Side-chain swaps in an antibody Fv against ThiS

The target is the thiamine biosynthesis protein ThiS from Gammaproteobacteria.

Target sequence: MQLIVNDEALELDKPMSVAEFIQWFKQEGNFAIAVNMEFVPRSLYGETLLREGDRVEIVLPMQGG

Starting Fv, numbered sequentially along each chain: VH: QVQLVQSGAEVKKPGSSVKVSCKASGGTFSNSTVSWVRQAPGQGLEWMGWILPEFDIPNYAQKFQGRVIITADESSNTAYMELNSLKSEDTAVYYCAKLPFNGDPDGRPPGGEGTVIWGQGTMVTVSS VL: DIVLTQTPLSLPVSLGDQASISCRSSQSLLTSNGNIYLHWYLQKPGQSPKLLIYKVSNRASGVPDRFSGSGSGTDFTLKISRVEAEDLGVYFCSQNKTVSSTTFGAGTKLELK

Backbone model:
Amino acid sequence: MQLIVNDEALELDKPMSVAEFIQWFKQEGNFAIAVNMEFVPRSLYGETLLREGDRVEIVLPMQGG
Amino acid sequence: QVQLVQSGAEVKKPGSSVKVSCKASGGTFSNSTVSWVRQAPGQGLEWMGWILPEFDIPNYAQKFQGRVIITADESSNTAYMELNSLKSEDTAVYYCAKLPFNGDPDGRPPGGEGTVIWGQGTMVTVSS
Amino acid sequence: DIVLTQTPLSLPVSLGDQASISCRSSQSLLTSNGNIYLHWYLQKPGQSPKLLIYKVSNRASGVPDRFSGSGSGTDFTLKISRVEAEDLGVYFCSQNKTVSSTTFGAGTKLELK
């Protein structure tokens, strides 16, 4: 299964939820996940399924100032 | 019905800073982004950045990176935009805009563009 | 950096006229999911912008059906079938091909002849 993660193609071994993807990708720290331009609340990570060709954006805090 | 109420107009000197507030009235920032957009007199709209208040995750347009700080206070339903090292070209009306999201990327209009809510704008004048 | 070029910059009309406003993107706005994140706003004098059309052709809530949007790839059009006095103001196109970046066109002023 292929995703586009932050504009780069990424192959997964199996279909995953957003929660499973976060663990597989080993994303740490404070972040948000958008799938196809729609932010996913953290409470929905477990039930939001990723599909072939989904565009996933991992958004990290930017330092201002 | 949700309204965004911004702080009042400000007159600033070059080199100083301004902090504009944006308060949600009749609702919250739950499941929403809050964007900041400015408009210089007689000019178009310029996107500055945004925050996910529930996540405490700000992001900035490249032009403003290093001068802008966008924050939110969940307890007061208020977002803030602080712009530092002000110049005369920063004279503008500053808008906040709330764009809700629903967490279903395929089931309905994504990103809530059809339900965006804008604040009334805050005039910031930078002059010596 | 995606640049949106609007034409014309000023559009004088009589009430009842059909109006057409163009927005051209420096890059294709098509995303991998097939959506195009190109939107239209109206800003009346002294007011905040108001969303009219989202994702090329979808009217926002409360927007009359005399407003329609169309386009593909890089070329987009907003049409007003019969201009009313309440339609006067400045029209902006915007894009947010990613959640992290938004740009606006320079605007088209719809004004009476």

Every structure here is a computed model, and every effect on binding is predicted from those models rather than measured.

Mutant 1. Heavy P110→K with light T98→L ranks lower than the starting design, which remains the current lead. Heavy P110 in CDR-H3 has no lasting contact with the target, and light T98 in CDR-L3 only grazes target M37, R55 and E57. The mutant cannot be placed reliably, and these sparse contacts do not explain the loss.

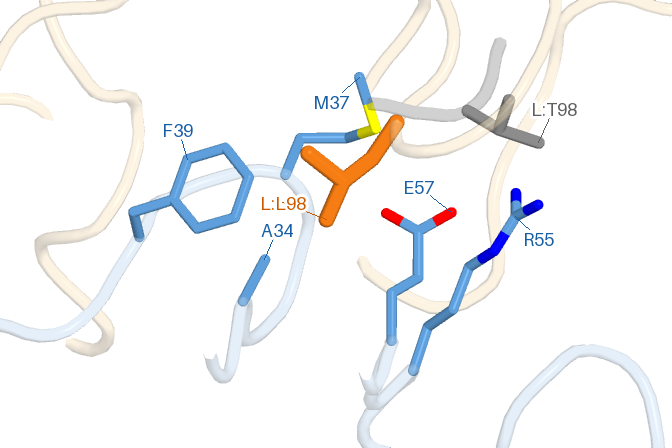
Light T98→L is overlaid on the earlier pose near target M37, R55 and E57, with the old side chain gray, the new one orange and target residues blue. Dashes in these pictures mark polar contacts in a single prediction; the discussion ignores those that don't recur across predictions.

Mutant 2. With heavy F101→L, heavy D104→Y and light S32→D, predicted binding is weaker. The leucine in CDR-H3 still rests against target F39 and P41, as the phenylalanine does. Heavy Y104 gives up a faint contact with target E38, and light D32 no longer brushes target I4, G53 or R55. The binder shifts, bringing heavy I57 against target V59 and L60 but taking heavy T33 off target F39 and heavy W50 off target V59. Leucine may cover its patch less well than an aromatic ring, though any of the swaps could be responsible.

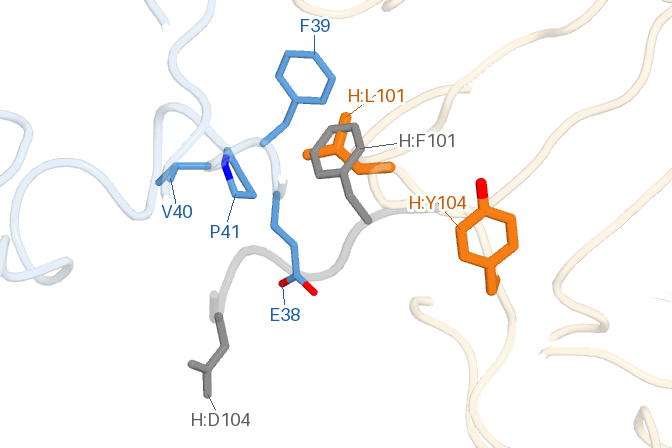
Heavy F101→L and D104→Y are shown with target E38, F39, V40 and P41.

Mutant 3. The predicted effect of heavy F101→I plus light Y37→L is strongly negative. In the current lead, heavy F101 lies on target F39 and P41, while light Y37 in CDR-L1 presses against target M37 and hydrogen-bonds to the backbone of target N36. No dependable pose emerges for the mutant. Both replacements are hydrophobic, so the loss may reflect the missing flat rings or the missing tyrosine hydroxyl.

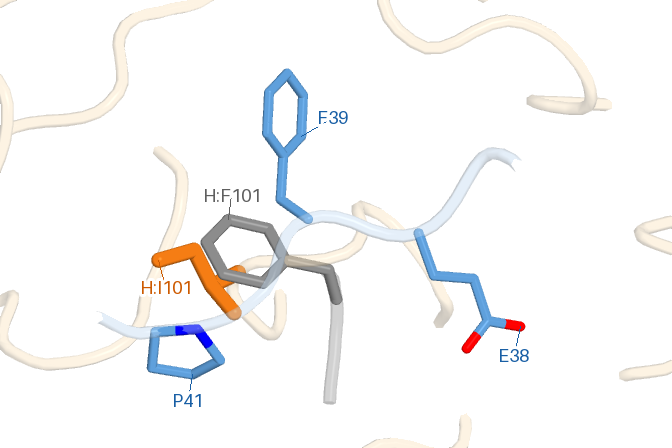
Heavy F101→I is shown beside target E38, F39 and P41.

Mutant 4. Light V99→K and S100→A give what is expected to be a weaker binder. Light V99 in CDR-L3 nestles among target A34, M37, F39 and E57, and its backbone hydrogen-bonds to that glutamate. Lysine keeps only the contact with target F39, and the alanine loses serine's glancing touch on target V59. The pose moves, with heavy E54 reaching target R42 as heavy D56 lets go of target N30. A long, charged chain probably suits this largely nonpolar patch less well than compact valine.

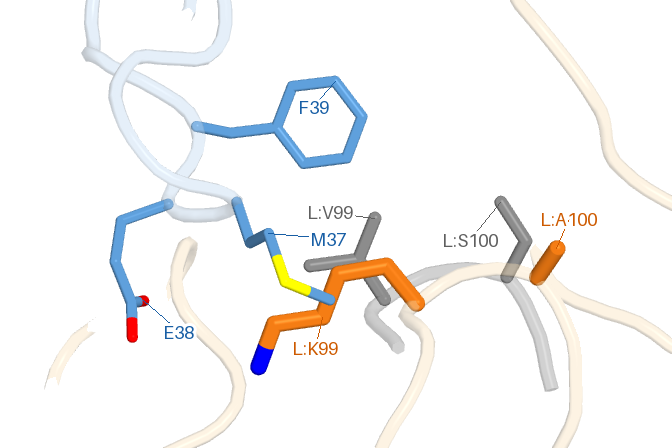
Light V99→K and S100→A appear near target M37, E38 and F39, with the old binder overlaid on the new pose.

Mutant 5. Heavy L52→P, light S32→H and light Y37→L together rank far lower. The swaps remove the CDR-H2 leucine that touches target F39 and the tyrosine that meets target N36 and M37, and they enlarge a serine at the edge of the site. The new contacts are unknown because the model settles on no clear placement. Proline could distort CDR-H2 by restricting its backbone, but the tyrosine swap shared with mutant 3 is also a suspect.

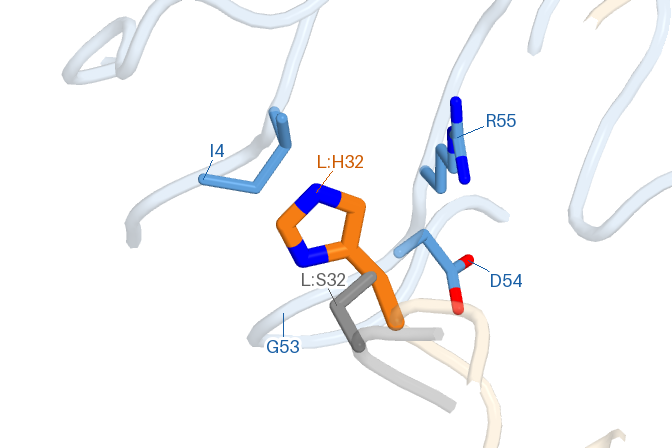
Light S32→H is overlaid on the earlier pose near target I4, G53, D54 and R55.

Mutant 6. For heavy F55→S, heavy F101→I and light Y37→F, predicted binding is much weaker. Heavy F55 in CDR-H2 lies against target A32 and R42, with a backbone hydrogen bond to target N30. Serine could keep that bond but offers little packing surface. The other swaps take the ring away from target F39 and P41 and the hydroxyl away from target N36. With the mutant's pose uncertain, these possible costs cannot be separated.

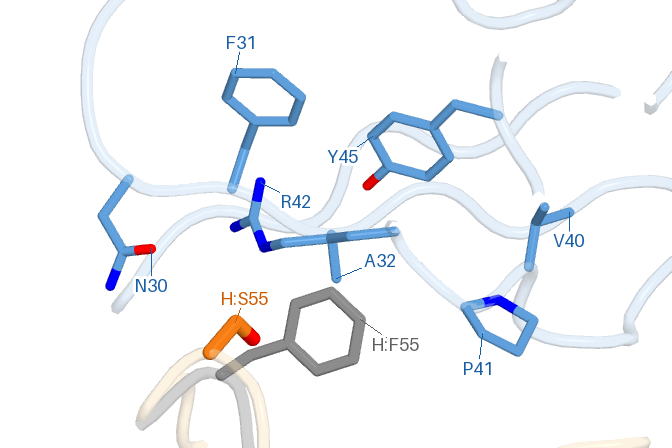
Heavy F55→S is shown among target N30, F31, A32 and R42.

Mutant 7. Combining heavy F55→L, N59→L and D104→E has a large negative predicted effect. In the current lead, heavy N59 hydrogen-bonds to the backbone of target L60 and touches target M62. A leucine side chain cannot make that bond, and leucine at heavy 55 offers target A32 and R42 less surface than phenylalanine. Heavy E104 might also bring negative charge closer to target E38. All of this is inference, as the mutant has no trustworthy pose.

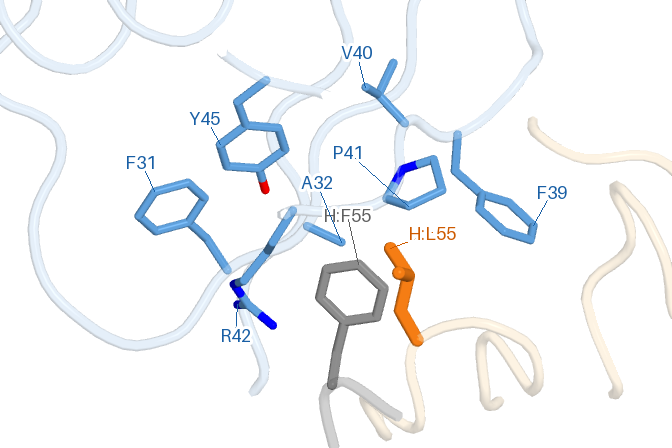
Heavy F55→L is shown with target F31, A32, R42 and Y45.

Mutant 8. Heavy D104→T, P105→N and D106→P rank higher as a set, and this mutant becomes the current lead. Where heavy D104 only skims target E38, threonine hydrogen-bonds to the backbone of target M37 and sits against target F39. Heavy N105 and P106 make no persistent contact, so the salt bridge from heavy D106 to target R51 is gone. Elsewhere, heavy R108 gains a salt bridge to target E38 and heavy R67 a backbone hydrogen bond to target G65, while heavy N102 loses its bond to target E38. A reshaped, less acidic CDR-H3 may fit better beside that glutamate, but no single swap can take the credit.

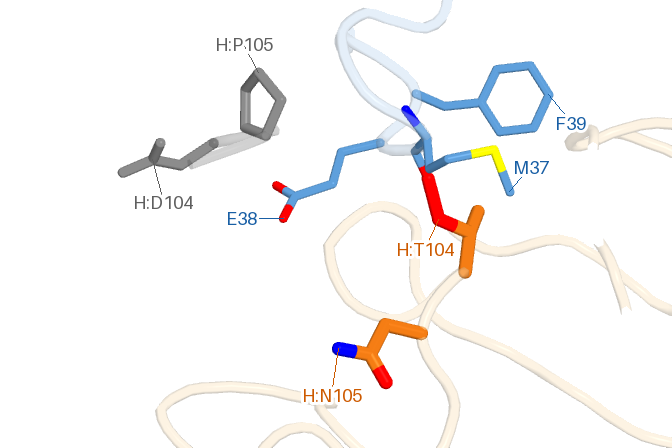
Heavy P105→N and D104→T appear near target M37, E38 and F39, with the old binder overlaid on the new pose.

Mutant 9. Carrying heavy I57→M, light Y37→W and light N96→D, the Fv is expected to be a much weaker binder. Heavy I57 in CDR-H2 fits against target N30, F31, A32 and P61. Light Y37 leans on target M37, which light N96 just reaches. The mutant's position is unresolved. Flexible methionine may fill the isoleucine's place poorly, and a larger ring and a new charge may be awkward beside target M37.

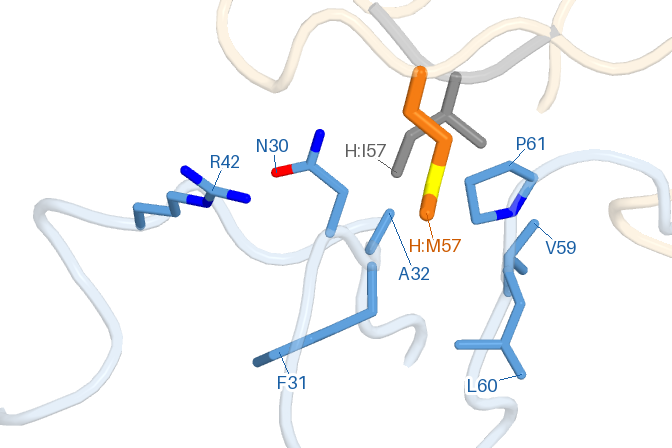
Heavy I57→M is shown among target N30, F31, A32 and P61.

Mutant 10. Heavy T104→D and N105→P with light S100→L make predicted binding far weaker. The heavy swaps restore starting residues, and the threonine's contacts with target M37 and F39 disappear. Light L100 does gain a nonpolar contact with target V59. However, heavy T33 leaves target F39, and the hydrogen bonds from heavy D56 to target N30 and from heavy N59 to target L60 are lost. The added packing apparently cannot make up for these losses.

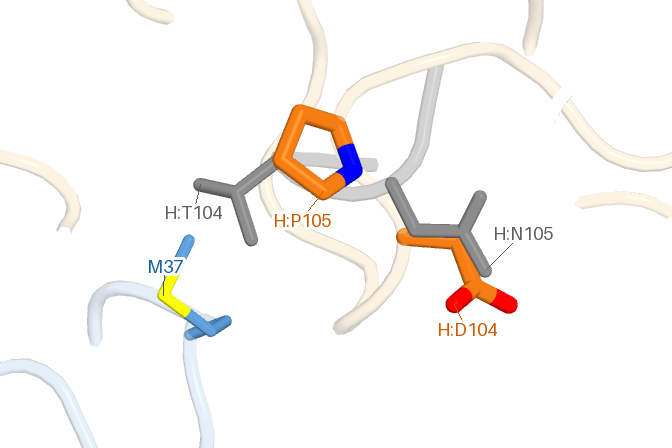
Heavy T104→D and N105→P appear near target M37, with the old binder overlaid on the new pose.

Mutant 11. The combination of heavy N31→Y, heavy I57→G and light K97→Q ranks much lower. In the current lead, heavy N31 in CDR-H1 touches target P41, and light K97 bonds to target R55 through its backbone, as glutamine also could. Glycine at heavy 57 removes the whole side chain facing target N30, F31, A32 and P61. That gap is a plausible cause, but there is no reliable model of the mutant complex to confirm it.

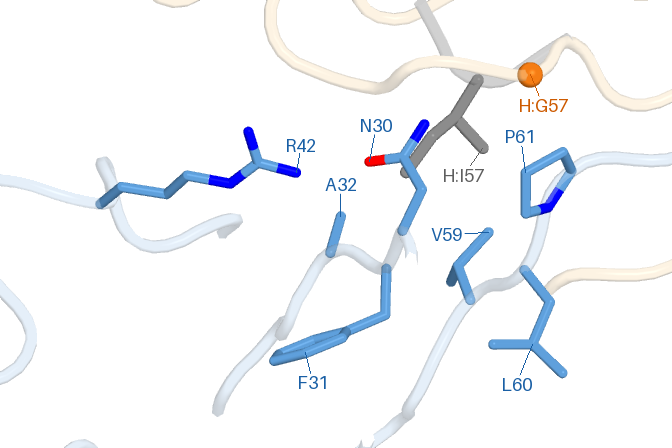
Heavy I57→G is overlaid on the earlier pose near target N30, F31, A32 and P61.

Mutant 12. When heavy W50→E, heavy L52→T and light Y37→T are made together, the predicted effect is sharply negative. Heavy W50 and L52 both contact target F39, the tryptophan also reaches target V59, and light Y37 covers target M37. The mutant finds no convincing placement. Its smaller, more polar side chains probably leave this hydrophobic surface poorly covered, and burying a glutamate there would be costly.

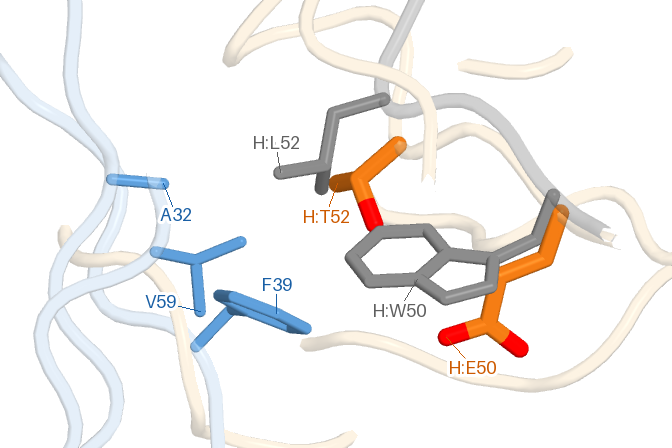
Heavy W50→E and L52→T are overlaid on the earlier pose near target A32, F39 and V59.

Mutant 13. Heavy N31→D, D56→A and F101→L are expected to yield a far weaker binder. In the current lead, heavy F101 spans target F39, V40 and P41, and heavy N31 meets the same proline. Heavy D56 bonds to target N30 through its backbone, so the contacts suggest no direct cost for alanine. The new pose is too uncertain to read, but losing the ring while adding a charge near target P41 may weaken the packing there.

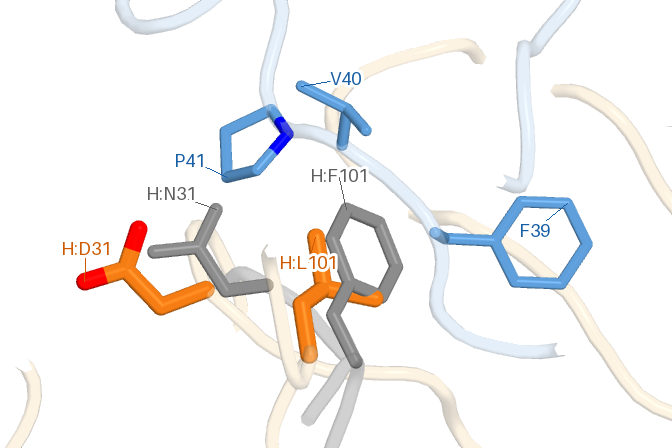
Heavy F101→L and N31→D are shown with target F39, V40 and P41.

Mutant 14. Pairing heavy R108→P with light N33→R ranks far below the current lead. Heavy R108 lies along target E38 and forms a salt bridge with it, whereas light N33 hardly reaches target N36. Proline removes the positive charge and constrains CDR-H3, and the new arginine may crowd the edge of CDR-L1. Either could matter, and the mutant gives no firm pose to help decide.

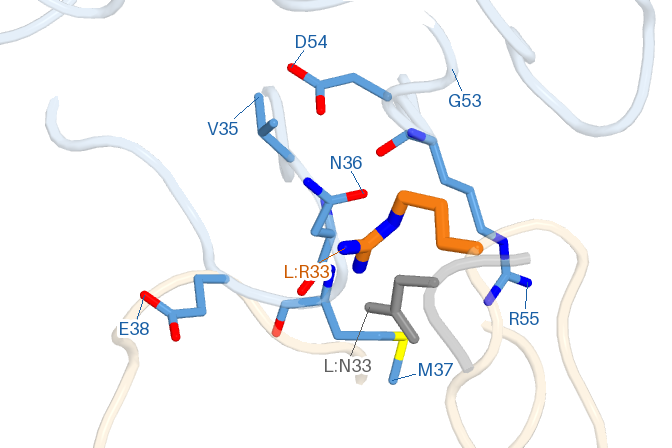
Light N33→R is overlaid on the earlier pose near target N36, M37, E38 and R55.

Mutant 15. After heavy I57→A, N59→L and F101→L, predicted binding is much weaker. Alanine shortens the side chain facing target F31, A32 and P61. Leucine at heavy 59 lacks the amide that bonds to target L60, and leucine at heavy 101 lacks the ring that lies across target F39, V40 and P41. The complex is poorly defined, perhaps because CDR-H2 and CDR-H3 both lose part of their grip.

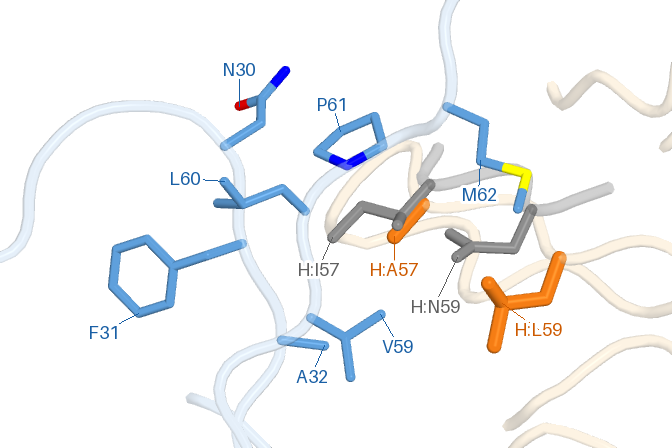
Heavy I57→A and N59→L are shown with target F31, A32, L60, P61 and M62.

Mutant 16. With heavy N102→G and light S100→Y, predicted binding is stronger, and both swaps pass into the current lead. Light S100 has no stable contact, but tyrosine reaches target E57 and V59, packing against both and hydrogen-bonding to the glutamate. Heavy G102 makes a backbone hydrogen bond to target E38, which the asparagine only brushes. The binder also shifts, so that heavy E54 engages target R42 while heavy T33, W50 and D56 lose contacts with target F39, V59 and N30, respectively. A ring tipped with a hydroxyl may suit this mixed surface better than the leucine of mutant 10, although the glycine's flexibility could contribute as much.

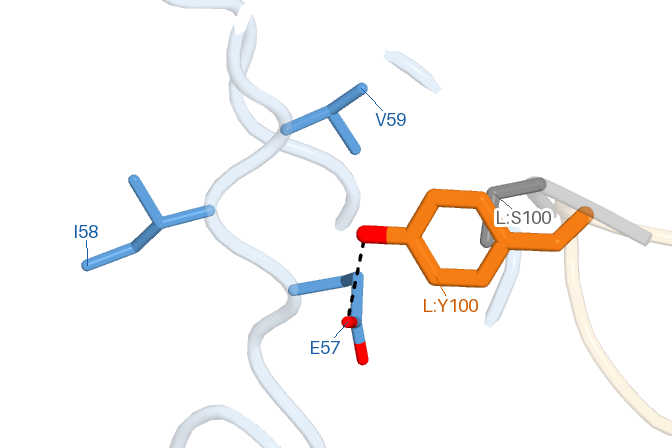
Light S100→Y is shown beside target E57, I58 and V59.

Mutant 17. The predicted effect of heavy N31→E, T104→D and P106→D is negative, so the current lead is unchanged. Heavy E31 keeps the contact with target P41 and adds a hydrogen bond to target S43. Heavy D104 trades threonine's packing on target L44 for a marginal touch on target N36, and heavy D106 bonds through its backbone to target R51. Like charges now sit close together, heavy R108 near target R51 and heavy E113 near target E38. Their repulsion may outweigh the new bonds.

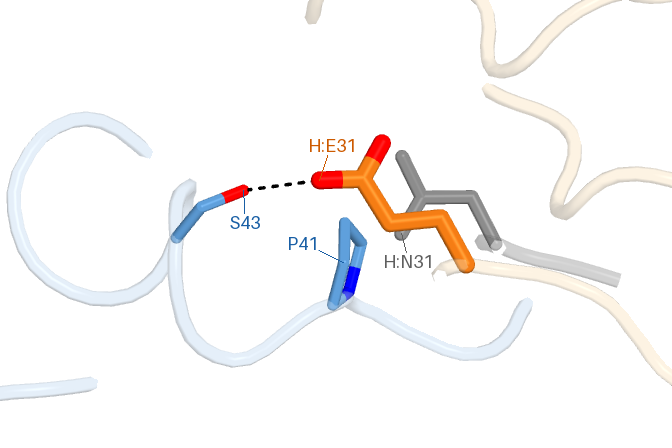
Heavy N31→E is shown with target P41 and S43.

Mutant 18. Heavy N31→E, L99→R and T104→D give what is expected to be a stronger binder, which becomes the current lead. Heavy L99 in CDR-H3 has no regular contact with the target, whereas arginine forms a salt bridge with target E38. Heavy E31 stays on target P41, heavy D104 leaves target L44, and heavy F101 loses its contact with target V40. Both acidic swaps also occur in mutant 17, so the difference lies in adding heavy R99, keeping heavy P106, or both. The new salt bridge is a likely contributor.

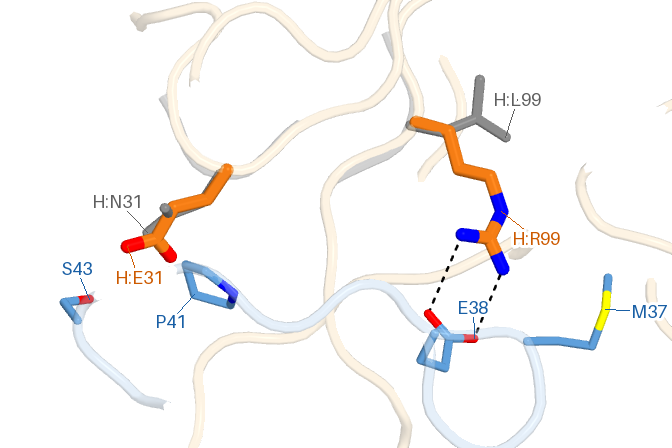
Heavy N31→E and L99→R are shown with target M37, E38, P41 and S43.

Mutant 18 is the best design overall. It ranks far higher than the start, and its interface is modelled with confidence. It carries heavy N31→E, L99→R, N102→G, P105→N and D106→P and light S100→Y, with heavy 104 back at its original aspartate.

Final sequence: VH: QVQLVQSGAEVKKPGSSVKVSCKASGGTFSESTVSWVRQAPGQGLEWMGWILPEFDIPNYAQKFQGRVIITADESSNTAYMELNSLKSEDTAVYYCAKRPFGGDNPGRPPGGEGTVIWGQGTMVTVSS VL: DIVLTQTPLSLPVSLGDQASISCRSSQSLLTSNGNIYLHWYLQKPGQSPKLLIYKVSNRASGVPDRFSGSGSGTDFTLKISRVEAEDLGVYFCSQNKTVYSTTFGAGTKLELK

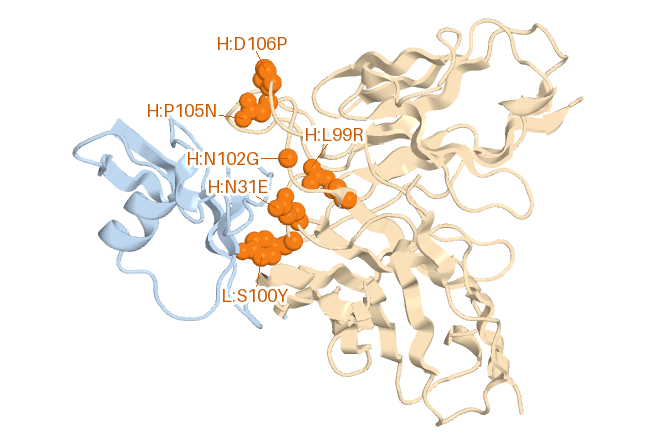
The whole final complex is shown with the target pale blue, the binder pale orange and the side chains that differ from the start as orange spheres.

The predictions favor a binder that covers target M37, F39 and P41 with aromatic and nonpolar side chains, here heavy W50, L52 and F101 and light Y37 and V99. They also favor a ring at heavy 55 and a branched hydrophobic residue at heavy 57, set against target F31 and A32. Around this core, the higher-ranking designs supply partners for the target's acidic residues. Heavy R99 and the backbone of heavy G102 meet target E38, and light Y100 bonds to target E57 while covering target V59.

The predictions disfavor shrinking the core side chains or making them polar, and they appear to disfavor like charges near target E38 and R51. Even conservative replacements of heavy F55, I57 or F101 or light Y37 occur only in lower-ranking mutants. Because every mutant combines swaps, the case for any single position is less certain than the overall pattern of keeping the hydrophobic core and adding matched polar contacts around it.